Antibody Fv mutants against a YCII-related domain-containing protein

The target was the YCII-related domain-containing protein from Fundidesulfovibrio.

Target sequence: MQADQTYLMLFEPNRPDFLQTMTDEERSVMTAHGAHCRELAAQGRVVLLGVCTDGAYGVLVFRAQSPEESRAFFEADPAVRAGIVTPRLHPFQVAMP

Starting antibody, heavy chain (H:) and light chain (L:), each numbered sequentially: VH: QVQLVQSGAEVKKPGSSVKVSCKASGGTSISNALSWVRQAPGQGLEWMGWILTFYDVANYAQKFQGRVIITADESSNTAYMELNSLKSEDTAVYYCAKDRYKKIKKKNKNVLERKSIWGQGTMVTVSS VL: DIVLTQTPLSLPVSLGDQASISCRSSQSLLNRYGITYLHWYLQKPGQSPKLLIYKVSNRASGVPDRFSGSGSGTDFTLKISRVEAEDLGVYFCSQETITMRLTFGAGTKLELK

This is the structural model for those sequences.
């Protein structure tokens, strides 16, 4: 009866022009963030990874077995830990592929 | 010294493809937004696209959508622009460019100073 | 797409003149955060473009104070208070605004009379 649940994670940068104005230190963190997401994808858990080109959000739609597991993923994220993005996590239902 | 060094000039036939490289050196990285811009002889600047390397996602100008592929290899600190189905009007100098923002101290305040870094340009000539 | 229209396309001057170059956008460049990403570049013959002014009015490092930028919304101006020989070349405005889609003006050639 247990099936993976889908979650929506939004990564909001802590300033509006982040994508245009990243420092070298922030780039290093974002590279680690990208690697973190790719590890989740390698586990077959990523439905979608993308970025709003106006800089509003990074978007990750992924599968986890519980709300606790889903939260553990965002708490381990290098960009979240460095405080350069604010994560928002929601249960999510995909309507179309 | 921070710089972007591009591959050498190319002569191509119509219908073929070209792939231009752009290597960052001197302490800078291609790990975030890097743009490709071209300039036909005697003409203005035309933006082609941009890559955001941490997700390996590119965004292209509408004119080039479907013909251009922008990629990066972080291990070699090199970005690439490939333009397919070449036509004579694609004859141009092709540039890679990025911005670098540095925190500096100005009047006891931290300020972000913008520095623009452009490659030397790559001439691509398309002739029958 | 946002279109930038520069006027004039050619600006003949004498050294010491004041020069003024206009850049008009097809739509407002003020983003939802109150920021305007309108920039000015100078390209000298045989060289890559060089940033002069970023975000309307901020001079890039090493740019003399005779260069100033102003404007808002759809209308922007680059001024050179006293033209010097090293200022000759082609000036471009550019924007990287609402959708992070870049465009450039056609350029204004600053040249001696």
């Amino acid at each position: 009866m247990q099936a993976d649940q889908t979650y929506l994670m939004l990564f909001e940068p802590n300033r509006p022009d982040f994508l245009q104005t990243m420092t070298d230190e922030e780039r290093s963190v974002m590279t680690a963030h990208g690697a973190h997401c790719r590890e989740l994808a390698a586990q077959g858990r990523v439905v979608l990874l993308g970025v709003c080109t106006d800089g509003a959000y990074g978007v990750l739609v992924f599968r986890a077995q519980s709300p606790e597991e889903s939260r553990a993923f965002f708490e381990a994220d290098p960009a979240v830990r460095a405080g350069i993005v604010t994560p928002r996590l929601h249960p999510f239902q995909v309507a179309m592929p | 010294q921070v710089q972007l060094v591009q591959s050498g000039a190319e002569v191509k036939k119509p219908g073929s493809s070209v792939k231009v490289s752009c290597k960052a050196s001197g302490g800078t990285s291609i790990s975030n937004a890097l743009s490709w811009v071209r300039q036909a002889p005697g003409q203005g600047l035309e933006w082609m696209g941009w890559i955001l390397t941490f997700y390996d996602v590119a965004n292209y100008a509408q004119k080039f959508q479907g013909r251009v592929i922008i990629t990066a290899d972080e291990s070699s600190n090199t970005a690439y622009m490939e333009l397919n189905s070449l036509k004579s009007e694609d004859t141009a100098v092709y540039y890679c460019a990025k911005d670098r923002y540095k925190k500096i101290k100005k009047k006891n305040k931290n300020v972000l100073e913008r520095k623009s870094i452009w490659g030397q340009g790559t001439m691509v000539t398309v002739s029958s | 797409d946002i279109v930038l229209t520069q006027t004039p396309l050619s600006l003949p001057v004498s050294l010491g003149d004041q020069a003024s170059i206009s850049c008009r956008s097809s739509q407002s460049l003020l983003n939802r955060y109150g920021i305007t990403y309108l920039h000015w570049y100078l390209q000298k013959p045989g060289q890559s473009p060089k940033l002069l002014i970023y975000k309307v009015s901020n001079r890039a490092s090493g740019v003399p104070d005779r260069f100033s930028g102003s404007g808002s919304g759809t209308d922007f101006t680059l001024k050179i208070s006293r033209v010097e020989a090293e200022d000759l070349g082609v000036y471009f405005c550019s924007q990287e605004t609402i959708t992070m889609r870049l465009t450039f003006g056609a350029g204004t050639k600053l040249e001696l009379k």

All structures were modelled, and all binding outcomes were judged from those models; nothing was measured.

1. H:Gly27 to Tyr, combined with H:Tyr55 to Ile, was predicted to weaken binding, so the starting antibody remained the incumbent. H:Tyr55, in CDR-H2, had hydrogen-bonded to target His33 and packed against target His33, Leu49, Gly50 and Val51. Isoleucine kept only the Val51 contact. H:Gly27, in CDR-H1, had no steady contact with the target, and neither did the tyrosine that replaced it. H:Phe54 picked up a contact with target His33. Isoleucine has neither a ring nor a hydroxyl, so the loss of contacts at position 55 probably contributed, though the pair was not separated.

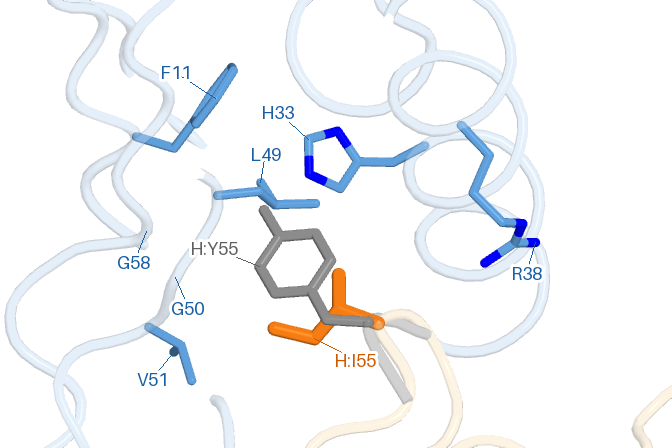
Close-up of H:Tyr55 to Ile, with the old side chain in gray, the new one in orange and target residues including His33, Leu49, Gly50 and Val51 in blue. In every panel, a dashed line is a polar contact in that particular model; the text follows the consensus of the predictions, so the two can differ.

2. Swapped into the incumbent, the pair H:Tyr55 to Thr and H:Tyr101 to His was predicted to impair binding to the target, and neither mutation was kept. At position 55, threonine still reached target Val51 but lost the hydrogen bond to target His33 and the packing on His33, Leu49 and Gly50. In CDR-H3, H:Tyr101 had lain against target Gln20 and Thr21; histidine kept only Thr21. Threonine does carry a hydroxyl, but it is much smaller than tyrosine and has no ring, which may be why it could not cover the same surface. The share owed to position 101 could not be told from this mutant.

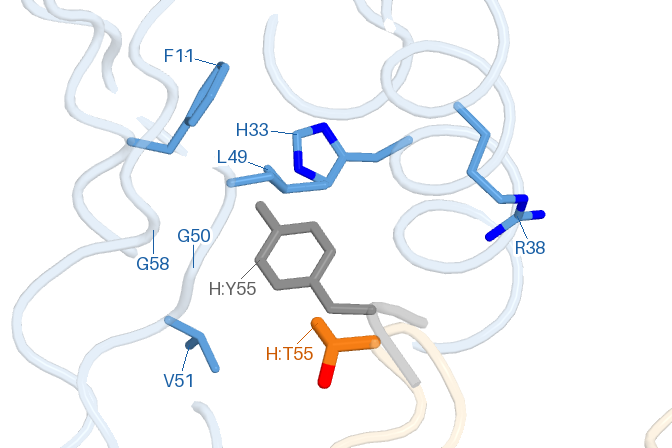
Close-up of H:Tyr55 to Thr, with target residues including His33, Leu49, Gly50 and Val51.

3. The mutant assessed here carried L:Tyr33 to His, and its predicted binding was stronger than that of the incumbent; it became the new incumbent. Position 33 lies in CDR-L1, and both side chains packed on target Pro16. The differences appeared elsewhere: L:Tyr37 gained packing on target Thr21, the backbone of L:Glu96 gained a hydrogen bond to target Gln20, and L:Thr99 came to rest on target Leu19, while H:Tyr101 lost its contact with target Gln20. The benefit may therefore have come through the rest of the light chain rather than through Pro16, but the contacts do not show how histidine brought it about.

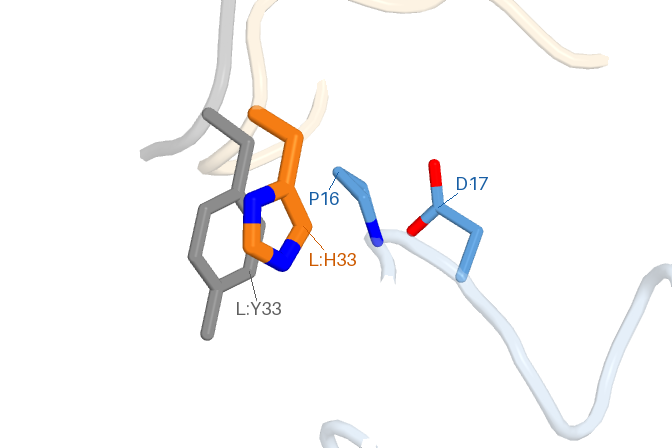
Close-up of L:Tyr33 to His, with target residues Pro16 and Asp17.

4. With L:Ile98 to Val, the target was expected to be bound about as well as by the incumbent, which was left unchanged. This CDR-L3 side chain only grazed target Thr53, and valine did the same. The two residues are both nonpolar and differ little in size, so a neutral result at such a marginal contact is unsurprising.

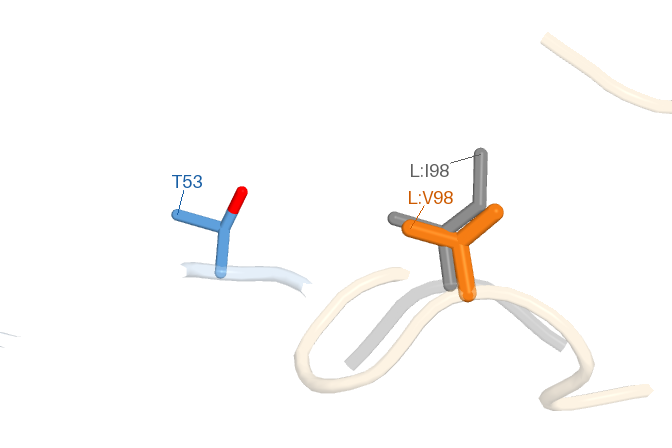
Close-up of L:Ile98 to Val, with target residue Thr53.

5. H:Asn32 to Gly, combined with H:Tyr101 to His, was predicted to improve binding, and both mutations were carried forward. In CDR-H1, H:Asn32 had packed on target Met22 and Arg27; glycine, with no side chain beyond a hydrogen, made only slight contact with Arg27. In CDR-H3, tyrosine and histidine at position 101 both packed on target Thr21. Elsewhere, H:Arg100 came close to the like-charged target Arg27, and H:Phe54 lost its contact with target Leu19. On balance contacts were lost, so they do not explain the gain. The result did show that histidine at 101 could sit in a better mutant, at least alongside glycine at 32.

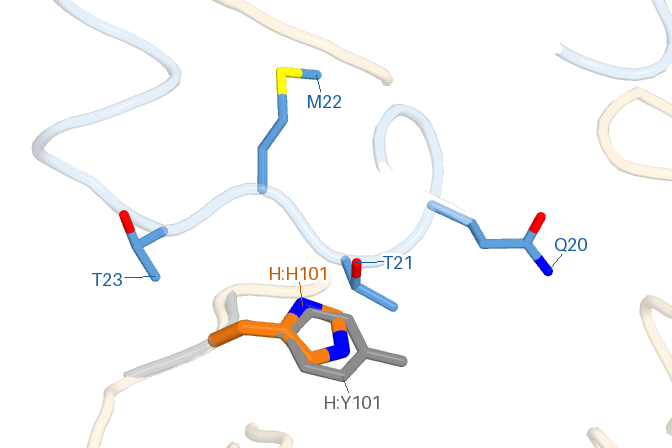
Close-up of H:Tyr101 to His, with target residues Gln20, Thr21, Met22 and Thr23.

6. Swapped into the incumbent, the pair H:Tyr55 to Thr and L:Asn31 to Tyr was predicted to impair binding to the target by a large margin, and it was dropped. Threonine at position 55 again lost the hydrogen bond to target His33, leaving only faint contact with target Arg38, Leu49 and Val51. In CDR-L1, L:Asn31 had hydrogen-bonded to target Asp17, whereas tyrosine found no steady partner. The light chain also lost the packing of L:Arg32 on target Ala56 and two hydrogen bonds to target Gln20, one from the backbone of L:Glu96 and one from L:Thr99. New contacts from H:Trp50 to target Thr53, from H:Val57 to target Val51, and a salt bridge from H:Asp56 to target Arg38 did not make up for this. Losing polar contacts on both chains at once probably made the damage large, but the two mutations were not separated.

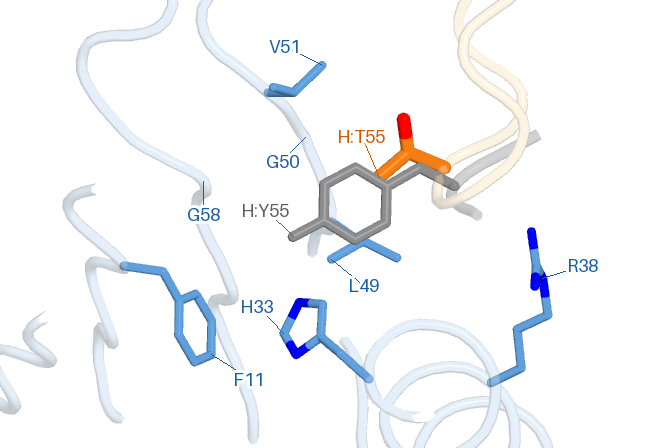
Close-up of H:Tyr55 to Thr, with target residues including His33, Arg38, Leu49 and Val51.

7. The mutant assessed here carried H:Ala33 to Ile and H:Lys103 to Pro, and its predicted binding was stronger than that of the incumbent; both mutations were carried forward. In CDR-H1, H:Ala33 had no steady contact, while isoleucine packed on target Leu19. In CDR-H3, H:Lys103 had only brushed target Thr23, and proline packed on it. H:Trp50 also gained target Thr53 and L:Met100 gained target Gln20, while L:Thr99 lost its hydrogen bond to Gln20. A larger nonpolar side chain beside a leucine is a plausible source of improvement, but proline may have shared in it.

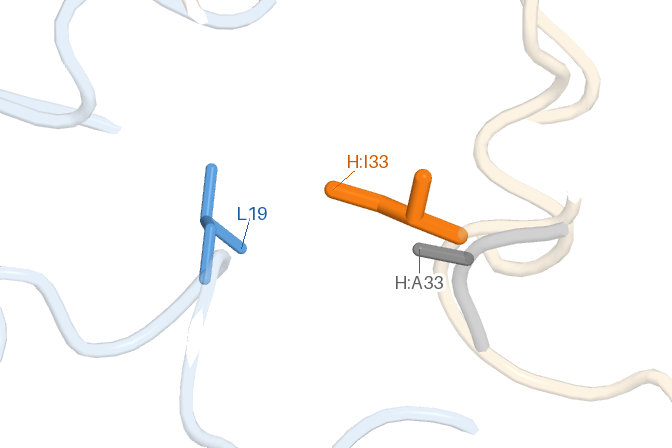
Close-up of H:Ala33 to Ile, with target residue Leu19.

8. With H:Asp99 to Asn and H:Arg100 to His, both in CDR-H3, the target was expected to be bound about as well as by the incumbent, which stayed in place. Asparagine at 99 touched target Arg27 as lightly as aspartate had. H:Arg100 had formed a salt bridge with target Asp24; histidine gave that up and packed on target Arg27 instead. The new packing may have offset the lost salt bridge, or the salt bridge may have counted for little.

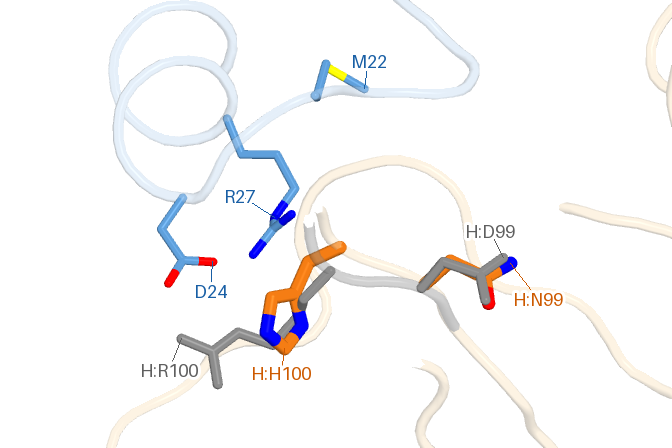
Close-up of H:Arg100 to His and H:Asp99 to Asn, with target residues Met22, Asp24 and Arg27.

9. L:His33 to Tyr, combined with L:Met100 to Pro, was predicted to weaken binding, and the incumbent was retained. Tyrosine at position 33 packed on target Pro16 and also Asp17, so nothing was lost there directly. In CDR-L3, L:Met100 had packed on target Leu19, Gln20 and Thr53, whereas proline only skimmed Thr53. L:Arg32 also lost target Ala56, and L:Tyr37 lost target Thr21. Proline is shorter than methionine, which may account for the lost packing, though the return to tyrosine at 33 could have contributed as well.

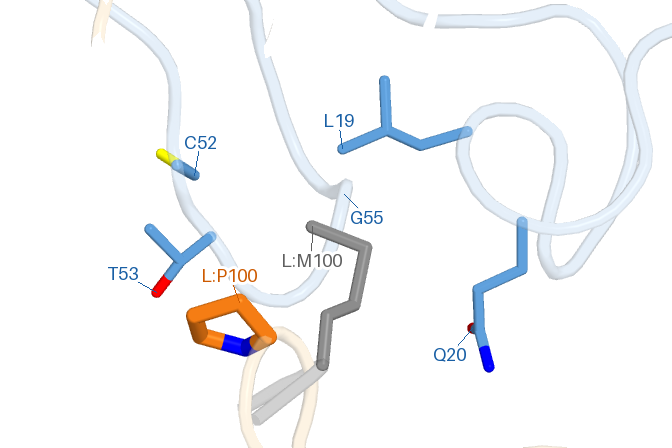
Close-up of L:Met100 to Pro, with target residues including Leu19, Gln20 and Thr53.

10. Swapped into the incumbent, the H:Ser31 to Thr mutation was predicted to leave binding to the target about the same, and it was not adopted. The backbone of H:Ser31, in CDR-H1, had hydrogen-bonded to target Arg27. Threonine instead packed on target Arg27 and Met30 and hydrogen-bonded to target Thr31. H:Phe54 gained target His33, and L:Thr99 gained target Thr53. Threonine is close to serine in chemistry, and the new contacts may simply have balanced the lost one.

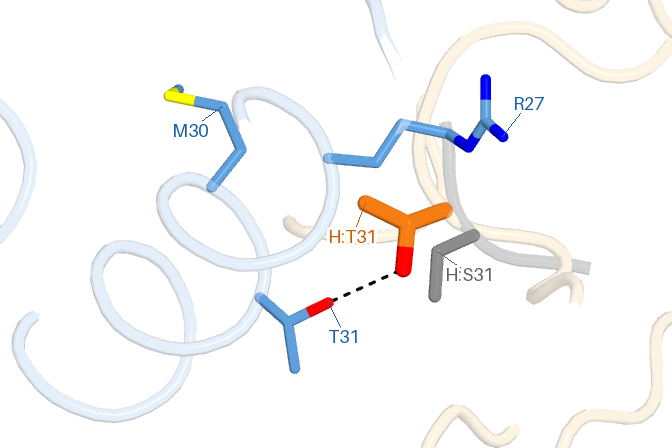
Close-up of H:Ser31 to Thr, with target residues Arg27, Met30 and Thr31.

11. The mutant assessed here carried H:Tyr55 to Trp and L:Glu96 to Arg, and its predicted binding was weaker than that of the incumbent, which was kept. Tryptophan preserved the hydrogen bond to target His33 and all the packing of tyrosine, and added target Gly58. Arginine at 96, in CDR-L3, kept the backbone hydrogen bond to target Gln20 and packed on that residue too. The only recorded loss was the contact of H:Trp50 with target Thr53. These contacts do not explain the decline; the greater bulk of tryptophan may have fitted less well, but the arginine was not ruled out.

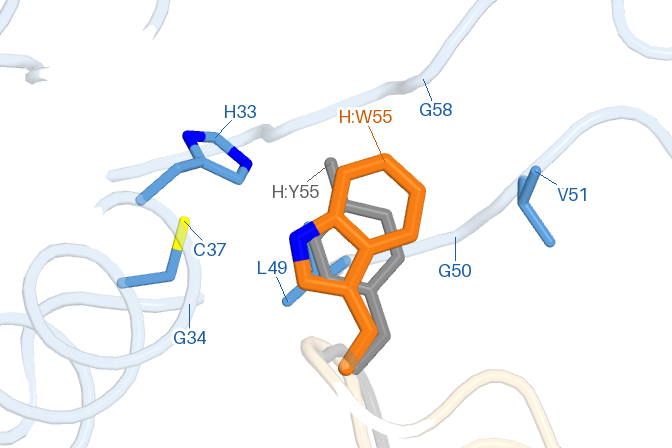
Close-up of H:Tyr55 to Trp, with target residues including His33, Leu49, Gly50, Val51 and Gly58.

12. With L:Ile98 to Glu, the target was expected to be bound about as well as by the incumbent, which did not change. Neither side chain had a steady contact with the target. L:Thr99 gained target Thr53 and L:Arg32 lost target Ala56. Exchanging a nonpolar residue for a charged one probably mattered little because the side chain had no close partner.

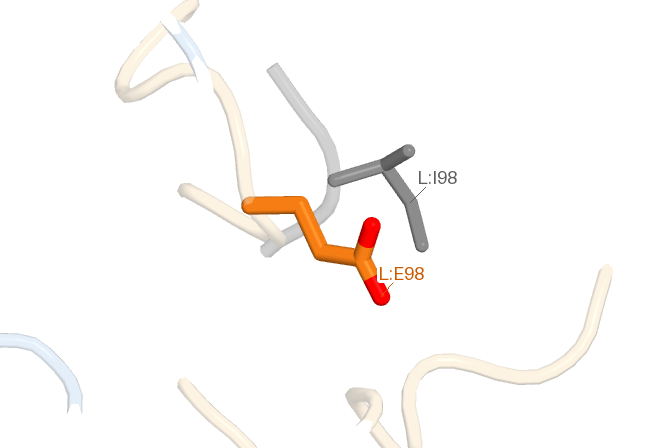
Close-up of L:Ile98 to Glu, where no target residue was near enough to be drawn.

13. H:Lys109 to Asn was predicted to have about no effect on binding, and the incumbent stood. This CDR-H3 position had no steady contact with the target before or after the mutation, so removing its positive charge probably had little to act on.

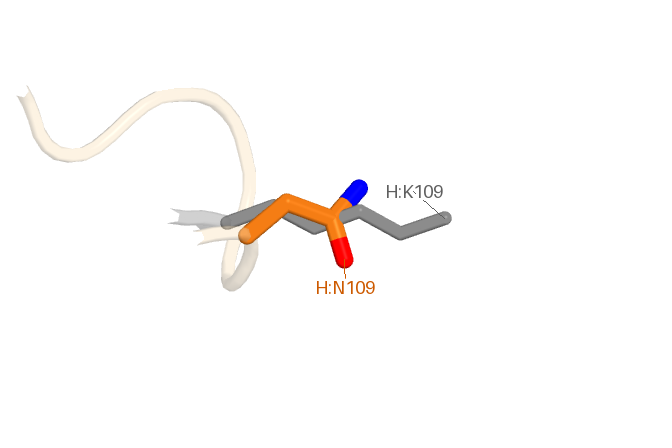
Close-up of H:Lys109 to Asn, where no target residue was near enough to be drawn.

14. Swapped into the incumbent, the L:Arg32 to Lys mutation was predicted to leave binding to the target about the same, and it was not carried forward. In CDR-L1, the side chain of L:Arg32 had formed a salt bridge with target Asp54, hydrogen-bonded to the backbone of that residue and packed on target Ala56. Lysine made only slight contact with Asp54. Lysine keeps the positive charge near an acidic residue, which may be why so many lost contacts carried no clear cost.

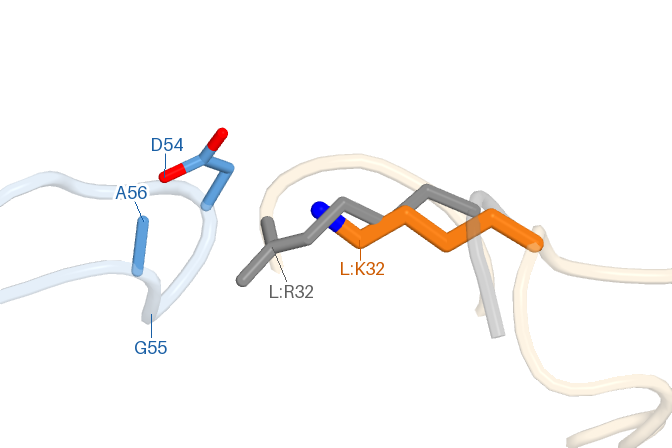
Close-up of L:Arg32 to Lys, with target residues Asp54, Gly55 and Ala56.

15. The mutant assessed here carried H:Ser31 to Thr and L:Ile98 to Glu, and its predicted binding was about on par with that of the incumbent, which again stayed as it was. Threonine kept the backbone hydrogen bond to target Arg27, packed on that residue and hydrogen-bonded to target Thr31; glutamate had no steady contact. H:Phe54 gained target His33 and L:Thr99 gained target Thr53, while L:Asn31 lost its hydrogen bond to target Asp17, L:Arg32 lost Ala56 and L:Tyr37 lost Thr21. Gains on one chain may have offset losses on the other, and each mutation had also been neutral alone.

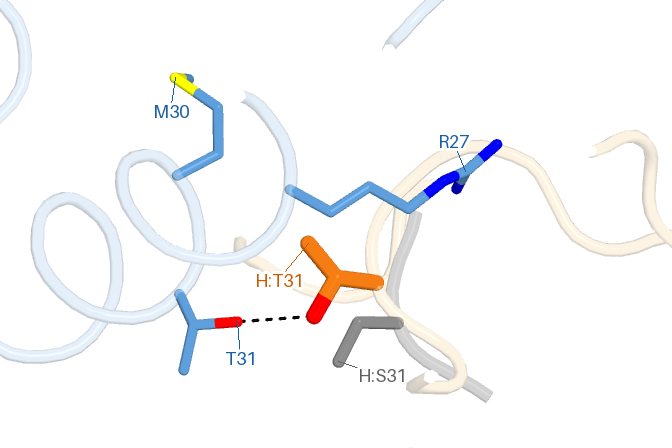
Close-up of H:Ser31 to Thr, with target residues Arg27, Met30 and Thr31.

The overall best was the incumbent set by the seventh mutant, with L:Tyr33 to His, H:Asn32 to Gly, H:Tyr101 to His, H:Ala33 to Ile and H:Lys103 to Pro. It was predicted to bind far better than the starting antibody.

Final antibody, heavy and light chains: VH: QVQLVQSGAEVKKPGSSVKVSCKASGGTSISGILSWVRQAPGQGLEWMGWILTFYDVANYAQKFQGRVIITADESSNTAYMELNSLKSEDTAVYYCAKDRHKPIKKKNKNVLERKSIWGQGTMVTVSS VL: DIVLTQTPLSLPVSLGDQASISCRSSQSLLNRHGITYLHWYLQKPGQSPKLLIYKVSNRASGVPDRFSGSGSGTDFTLKISRVEAEDLGVYFCSQETITMRLTFGAGTKLELK

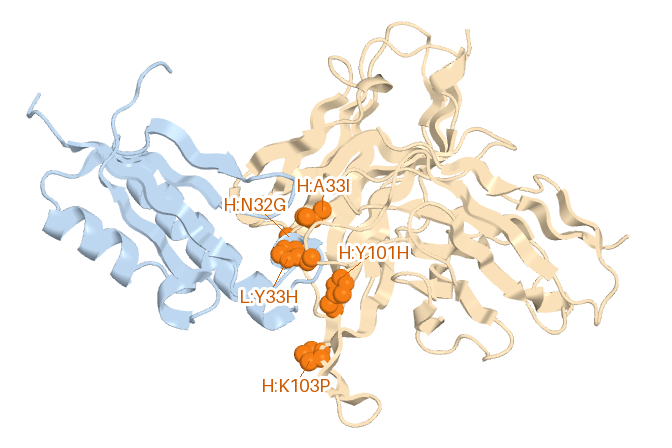
The whole final complex, with the target in pale blue, the antibody in pale orange and the side chains that differ from the start as orange spheres.

The predictions favor a binder that sets an aromatic, hydroxyl-bearing side chain against target His33, Leu49, Gly50 and Val51. H:Tyr55 filled that role, and isoleucine, threonine and tryptophan all appeared there in weaker mutants, though always beside a second mutation. Around target Leu19, Met22 and Met30 they favor nonpolar side chains: H:Phe54 packed there throughout but was never varied, and H:Ile33 arrived in an improved pair. L:Met100 suited target Leu19, Gln20 and Thr53, and a short proline there looks best avoided, with the doubt that it was tested only alongside tyrosine at L:33. Histidine at L:33 was favored on its own.

Near target Asp17, a polar side chain such as L:Asn31 looks preferable to tyrosine, although that swap was tested only together with a loss at H:55. A positive charge suits target Asp54, and lysine served about as well as arginine. Glycine at H:32, histidine at H:101 and proline at H:103 all came in improved pairs, so their separate worth is unknown. The salt bridge from H:Arg100 to target Asp24 appeared dispensable when H:Asp99 changed with it. Serine and threonine were interchangeable at H:31, and L:98 and H:109 tolerated every change tried, so the predictions offer little reason to look for affinity there.